The target is thioredoxin from Bacillaceae: MIEFSTLDEIEQVIHSQPLVLVYISRENCSVCHALLPQVECILEDFKEVTGIFLSADKLPEAASRFEVLTAPAVLLYADGKEKWRGARFIQQMELRHQLTQWTNALK

The starting nanobody, numbered sequentially along its chain: QVQLQESGGGLVQAGGSLRLSCAASERLNDDMSIGWFRQAPGREREFLAQIVIARDSTYYAESVKDRTTISRDNAKNTVYLEMNNLNADDTGIYFCAALVMLNTRTKEFKHYWGQGTQVTVSS

Modelled complex:
């Protein structure tokens, strides 16, 4: 996944790429650190998807910009619009289902 | 390397319109997206609009979509932002930004920013 210096750069990617996944993490979050490699592994099967990592500790405006109350959060954007999100309890099979549906829908 | 030059800023009366230009130093290529941002005094910079060159697809922030148009002129390597029905909240520095995909396989991007142009809306 790609890490950008500003939310504006992330916003520009969201509004340019067909499919974008945003992974929102915090540094003092063991669940976030455990989930991250699982999401990266899943994304290897979906090369069409642009994956973005952000730390809400490094980019504190992210919580209000993305309306995220808890970490970890995974947001899926299709054609610049949020289509799905997972928070707290993110099941890998649900994430794979969403990525499959949206990659097929853009074909 | 892409260089961007904004123009068309200045003083505008409330209820009026603006038309900003973003001239790129190179041709508008299919690996580019060109967008507009603005920063009001004491506020964070906000996204306004973006055009994806390859698809001619446009994206707008919800707060401005009803009065804003982004367009391009390939012959001039220029992207335009038009905004109508201006008010004092539209005062700020307007930035053109380019997103260039350097590598499709690895999803490598490069961001380029213009210097900004001041727009001041008077009542």
């Amino acid at each position: 996944m790609i890490e950008f210096s500003t939310l504006d750069e992330i916003e520009q990617v969201i509004h340019s790429q067909p499919l974008v996944l945003v992974y929102i993490s915090r540094e003092n979050c063991s669940v976030c650190h455990a989930l991250l490699p699982q999401v990266e592994c899943i994304l290897e099967d979906f090369k069409e998807v642009t994956g973005i990592f952000l730390s809400a500790d490094k980019l504190p405006e992210a919580a209000s910009r993305f309306e995220v109350l808890t970490a970890p959060a995974v947001l899926l954007y299709a054609d610049g619009k949020e289509k799905w999100r997972g928070a707290r309890f993110i099941q890998q099979m649900e994430l794979r289902h969403q990525l499959t549906q949206w990659t097929n829908a853009l074909k | 390397q892409v260089q961007l030059q904004e123009s068309g800023g200045g003083l505008v009366q409330a209820g009026g319109s603006l038309r900003l230009s973003c001239a790129a130093s190179e041709r508008l290529n299919d690996d580019m997206s060109i967008g507009w941002f603005r920063q009001a005094p004491g506020r964070e910079r906000e996204f306004l609009a973006q055009i994806v060159i390859a698809r001619d697809s446009t994206y707008y922030a919800e707060s401005v979509k009803d009065r804003t148009t982004i367009s391009r002129d390939n012959a001039k390597n220029t992207v335009y932002l038009e905004m109508n029905n201006l008010n004092a909240d539209d005062t700020g520095i307007y930035f053109c930004a380019a997103l260039v995909m350097l590598n499709t396989r690895t999803k490598e991007f490069k961001h380029y920013w213009g210097q900004g142009t001041q727009v001041t809306v008077s009542s």

All structures and outcomes here are computed predictions, not measurements.

The first variant makes the binder swaps S33G, L99F and K107R. L99 rests against target Q12 and V13, while S33 and K107 only graze the target. With these swaps in place, predicted engagement is far worse than for the starting design, which remains the incumbent. No reliable pose emerges, so the cause is unclear, though phenylalanine may crowd the target helix.

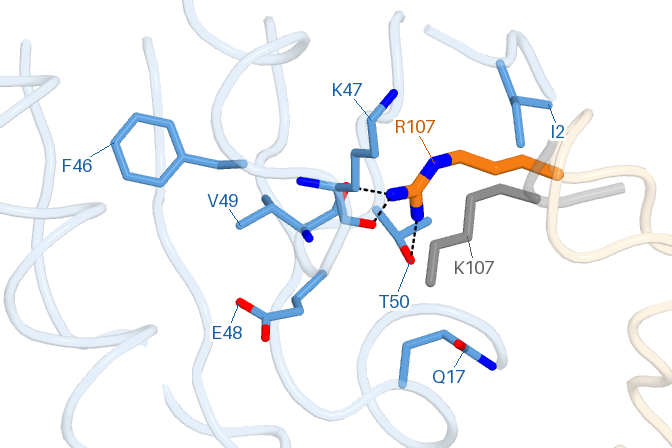
K107R near target I2, Q17 and T50, with the old side chain gray, the new one orange and target residues blue. Each close-up shows one of several predicted models, with close polar atoms joined by dashes; the text goes by what most predictions agree on, which may be fewer bonds.

The next variant combines V52G, R55Q and L99F. V52 touches target S16, R55 skims S16, P18 and D79, and L99 covers Q12 and V13. In the model, these swaps render the binder far less sticky. Again it has no dependable pose, which casts suspicion on the shared L99F without isolating it.

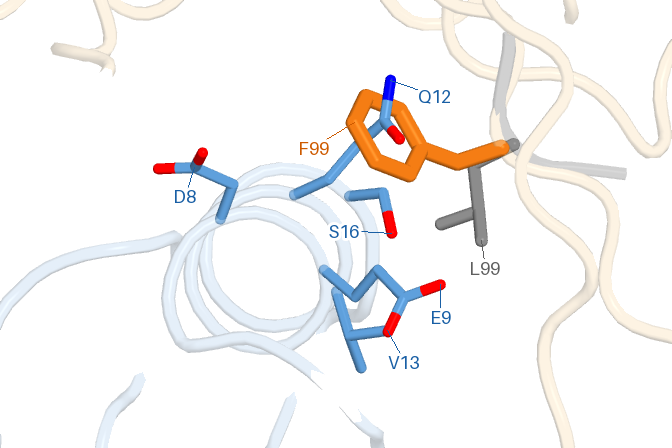
L99F laid onto the incumbent's pose, near target Q12, V13 and S16.

D31N, A54R and H111Q come together. Only H111 has steady contacts, lying against target F4 and E9 and hydrogen-bonding to Q12. This variant is predicted to bind better and becomes the incumbent. Q111 keeps the E9 and Q12 contacts and trades F4 for a hydrogen bond to the target's D8 backbone, while binder F109 loses target T50. A flexible amide that can both donate and accept hydrogen bonds may suit this polar helix, though the other swaps could contribute.

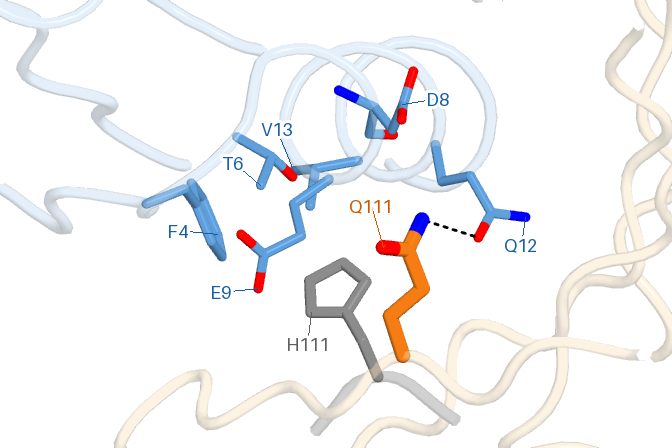
H111Q beside target F4, D8, E9 and Q12.

In V52T, T58I and N103S, the only old residue with a steady contact is V52, against target S16. The variant is expected to bind more avidly than the incumbent and replaces it. T52 just brushes target H15 and S16, and the other two make no steady contact. Binder Q50 and Y59 lose packing against target H15 and D79, respectively. The contacts do not explain the gain.

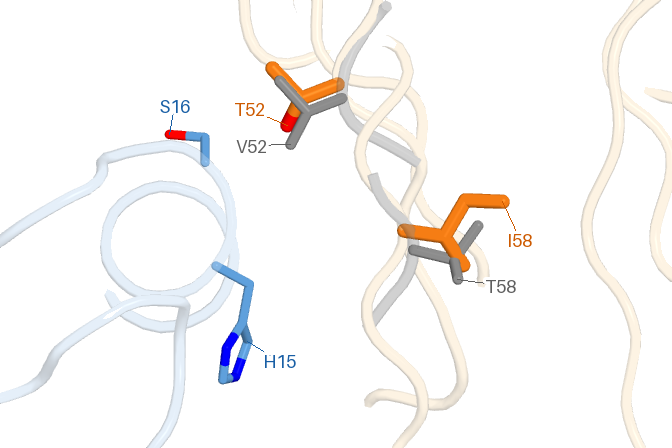
V52T and T58I with target H15 and S16.

S33G, Y59S and F109Y follow. S33 grazes target Q12 and S16, Y59 lies against H15 and G80, and F109 nestles among I2, F4, V13 and Q17. The short version: much worse predicted binding. S59 touches and hydrogen-bonds to target H15 but loses G80, Y109 keeps only I2 and F4, and binder Q50 loses its bond to the H15 backbone. Reduced aromatic packing plausibly outweighs the contacts gained.

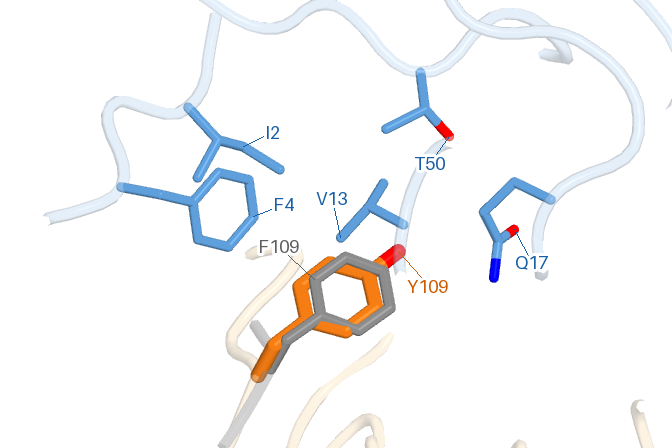
F109Y among target I2, F4, V13 and Q17.

Another variant carries S33D, R55Y and Y59R. S33 skims target Q12 and S16, R55 meets P18, and Y59 meets H15 and G80. The modelled target is engaged far less well than by the incumbent. No pose is trustworthy, but new charges beside the helix may be hard to accommodate.

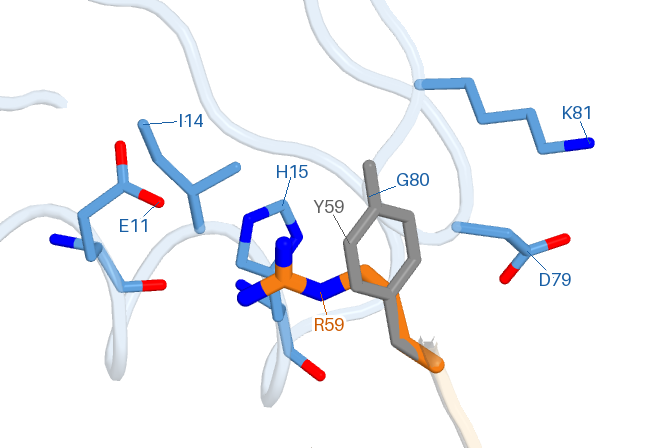
Y59R laid onto the incumbent's pose, near target H15, D79, G80 and K81.

N31D, M101I and E108T restore the original aspartate at 31 and alter two CDR3 residues. M101 brushes target Q17, and the others lack steady contacts. These swaps render the binder stickier in the prediction, and the variant becomes the incumbent. I101 still only brushes Q17, and D31 and T108 gain no steady partners, so the contacts offer no explanation.

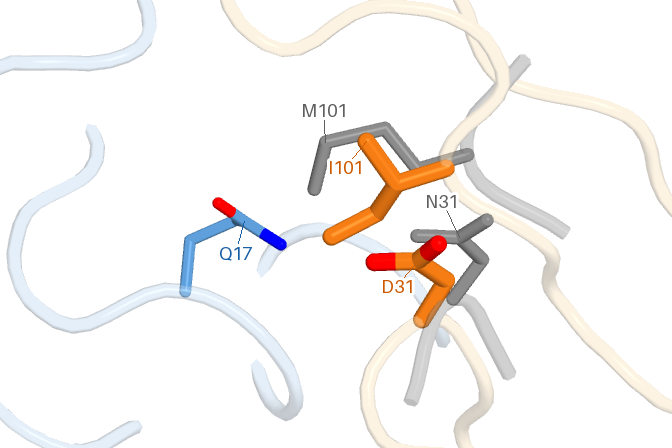
M101I and N31D with target Q17.

Next come T52R, L99I and I101H. T52 lightly touches target H15 and S16, L99 sits on Q12 and V13, and I101 grazes Q17. The variant is predicted to bind far worse, and it cannot be placed with confidence. Arginine's bulk or isoleucine's branching near the backbone might spoil the fit.

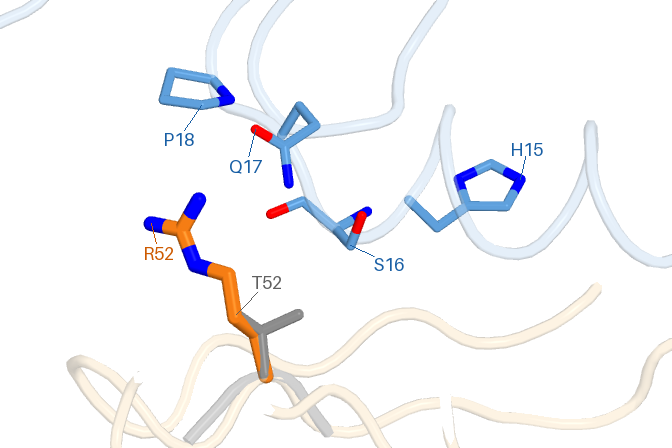
T52R laid onto the incumbent's pose, near target H15, S16, Q17 and P18.

G35E, A98T and L99D all lie around target Q12, which G35 and A98 skim and L99 presses against, along with V13. The variant is expected to bind far less avidly than the incumbent. It yields no reliable pose, perhaps because burying two carboxylates here would strip them of water without supplying a positive partner.

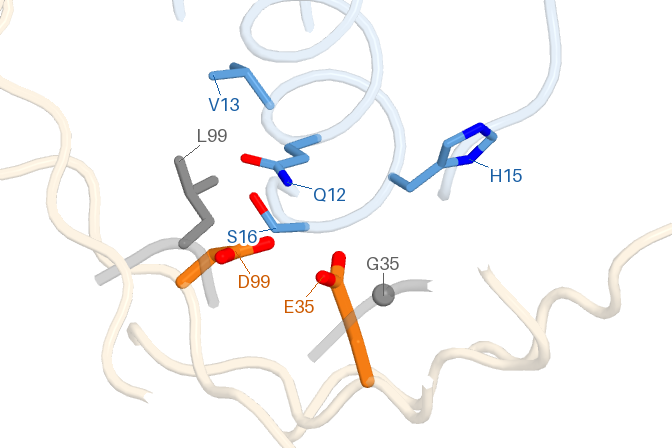
L99D and G35E with target Q12, V13, H15 and S16.

Y59R, A98L and L99E replace the tyrosine on target H15, the alanine skimming Q12 and the leucine on Q12 and V13. In short, predicted binding is much worse. The binder adopts a different pose, with E99 hydrogen-bonding to target L69 and T70, and R59 forming a salt bridge with target D57 beside the like-charged R26. The charged residues seem poorly matched to the original site.

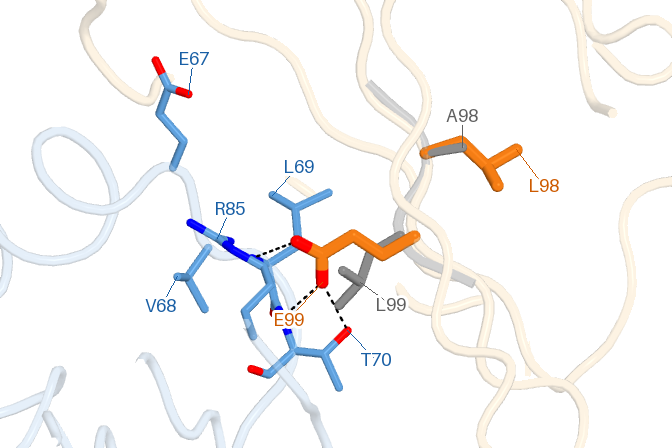
L99E and A98L near target L69 and T70, with the incumbent laid onto the variant's pose.

S33G, A97P and I101Y are tried together. The backbone of A97 hydrogen-bonds to target Q12, while S33 and I101 make only glancing contacts. With these swaps, computed engagement falls far below the incumbent's, and the pose is uncertain. Proline lacks a backbone NH and constrains the chain, so it could disrupt the Q12 bond.

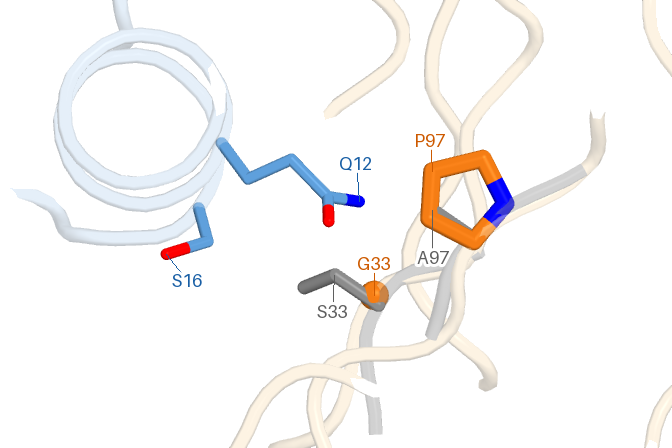
S33G and A97P laid onto the incumbent's pose, near target Q12 and S16.

T52L, A97L and L99N alter a light contact with target H15 and S16, the residue whose backbone bonds to Q12, and the leucine covering Q12 and V13. They leave the modelled binder far less sticky, with no credible pose. Extra bulk at 97 or lost hydrophobic contact at 99 could be responsible.

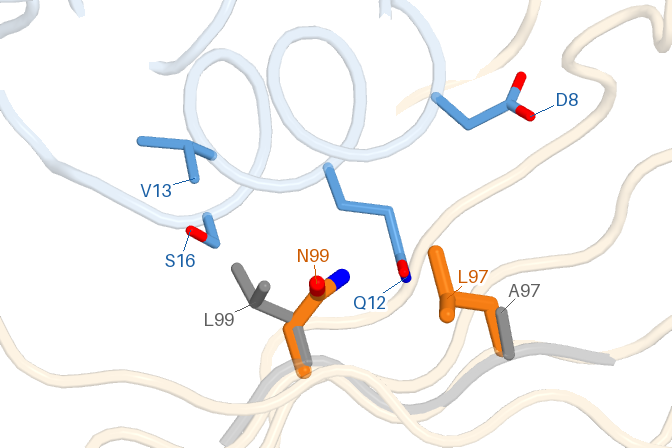
L99N and A97L laid onto the incumbent's pose, near target D8, Q12 and V13.

L99Y, I101F and K107N all fall in CDR3. L99 contacts target Q12 and V13, I101 grazes Q17, and K107 lies along I2 and hydrogen-bonds to T50. The variant binds far worse, by prediction. Its placement is unresolved, but two new rings may crowd the interface, and asparagine may be too short to reach T50.

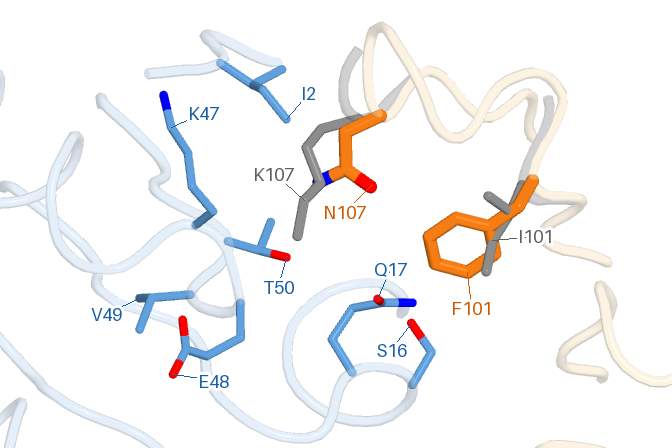
K107N and I101F laid onto the incumbent's pose, near target I2, Q17 and T50.

L28F joins two reversions, T52V and I58T. T52 brushes target H15 and S16, while L28 and I58 have no steady contact. The variant is expected to bind far less avidly than the incumbent. V52 settles against S16 again, and binder E44 comes close to the like-charged target E61. That repulsion may contribute, though the contact changes look small for such a loss.

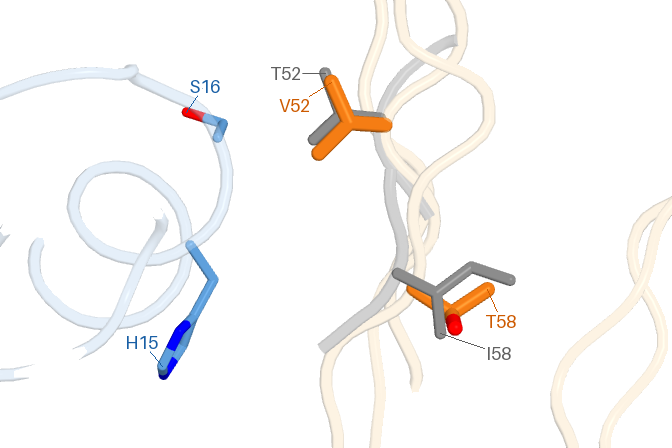
T52V and I58T with target H15 and S16.

S33R, Y59M and A97Q follow. S33 skims target Q12 and S16, Y59 leans on H15, and the A97 backbone bonds to Q12. The short version: much weaker computed binding. No pose is dependable, and longer side chains at 33 and 97 may leave too little room for Q12.

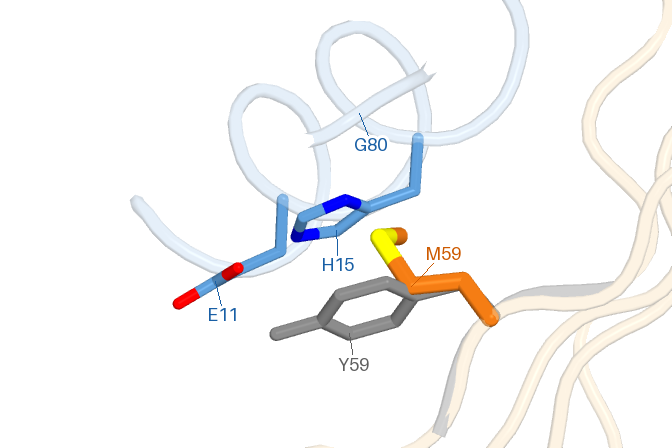
Y59M laid onto the incumbent's pose, near target E11, H15 and G80.

T52V and I58T return, now with S103D. Of the old residues, only T52 touches the target, lightly, at H15 and S16. Predicted engagement is far worse than the incumbent's. V52 regains S16, and binder E44 again nears target E61, while binder Y59 and K107 add packing with target D79 and T50. The repeated result suggests that T52, I58 or both matter, without separating them.

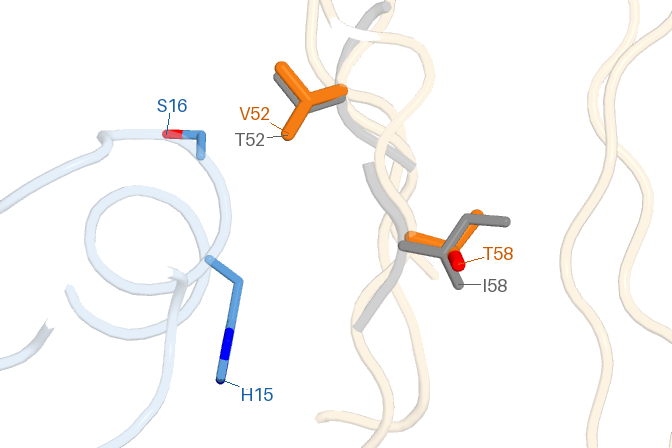
T52V and I58T shown with target H15 and S16.

A98P, I101L and F109L change two residues that graze target Q12 and Q17, plus the ring seated among I2, F4, V13 and Q17. The modelled binder becomes far less sticky. Its pose shifts, with L101 against target Q17 and L109 against E9, Q12 and V13. Despite some new contacts, binder F37 loses target D8 and Q12, and binder R45 loses its salt bridge to D8. Removing the ring or constraining the loop with proline may unseat the framework.

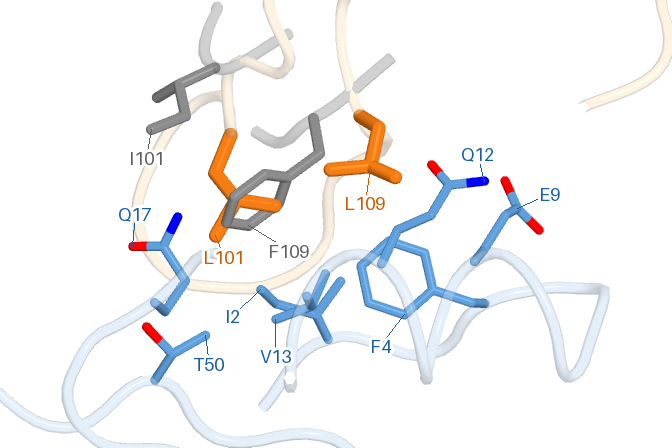
F109L and I101L among target I2, F4, E9, Q12, V13 and Q17.

The best design, predicted to bind far better than the start and with a confidently modelled interface, carries V52T, A54R, T58I, M101I, N103S, E108T and H111Q: QVQLQESGGGLVQAGGSLRLSCAASERLNDDMSIGWFRQAPGREREFLAQITIRRDSIYYAESVKDRTTISRDNAKNTVYLEMNNLNADDTGIYFCAALVILSTRTKTFKQYWGQGTQVTVSS

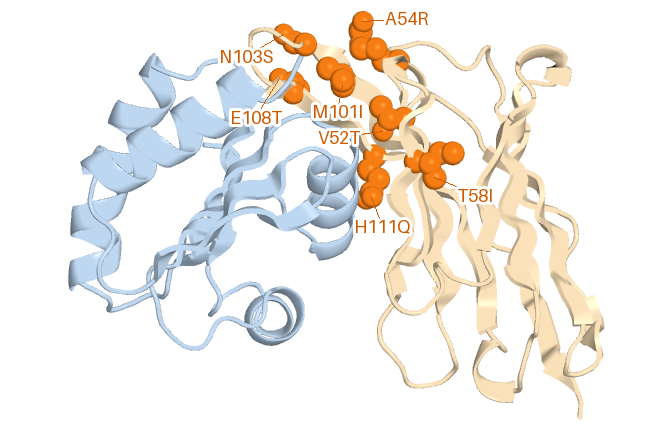
The final complex, with the target pale blue, the binder pale orange and side chains that differ from the start as orange spheres.

The predictions favor a binder that surrounds target Q12 with hydrogen bonds, from the amides of Q50 and Q111 and the backbone of A97. Hydrophobic side chains flank these: binder L99 on target Q12 and V13, and binder F109 on target I2, F4, V13 and Q17. The binder's aromatic F47 and Y59 cover target H15, while its F37 and W113 meet target D8, which also pairs with the positive R45. The long binder K107 reaches target I2 and T50.

The predictions also favor keeping binder T52 and I58 together, despite their sparse contacts. They disfavor variants that replace L99, remove the Y59 ring, alter F109, or disturb the small residues at 33, 35, 97 and 98. Because every swap comes with others, these preferences are inferred from combinations.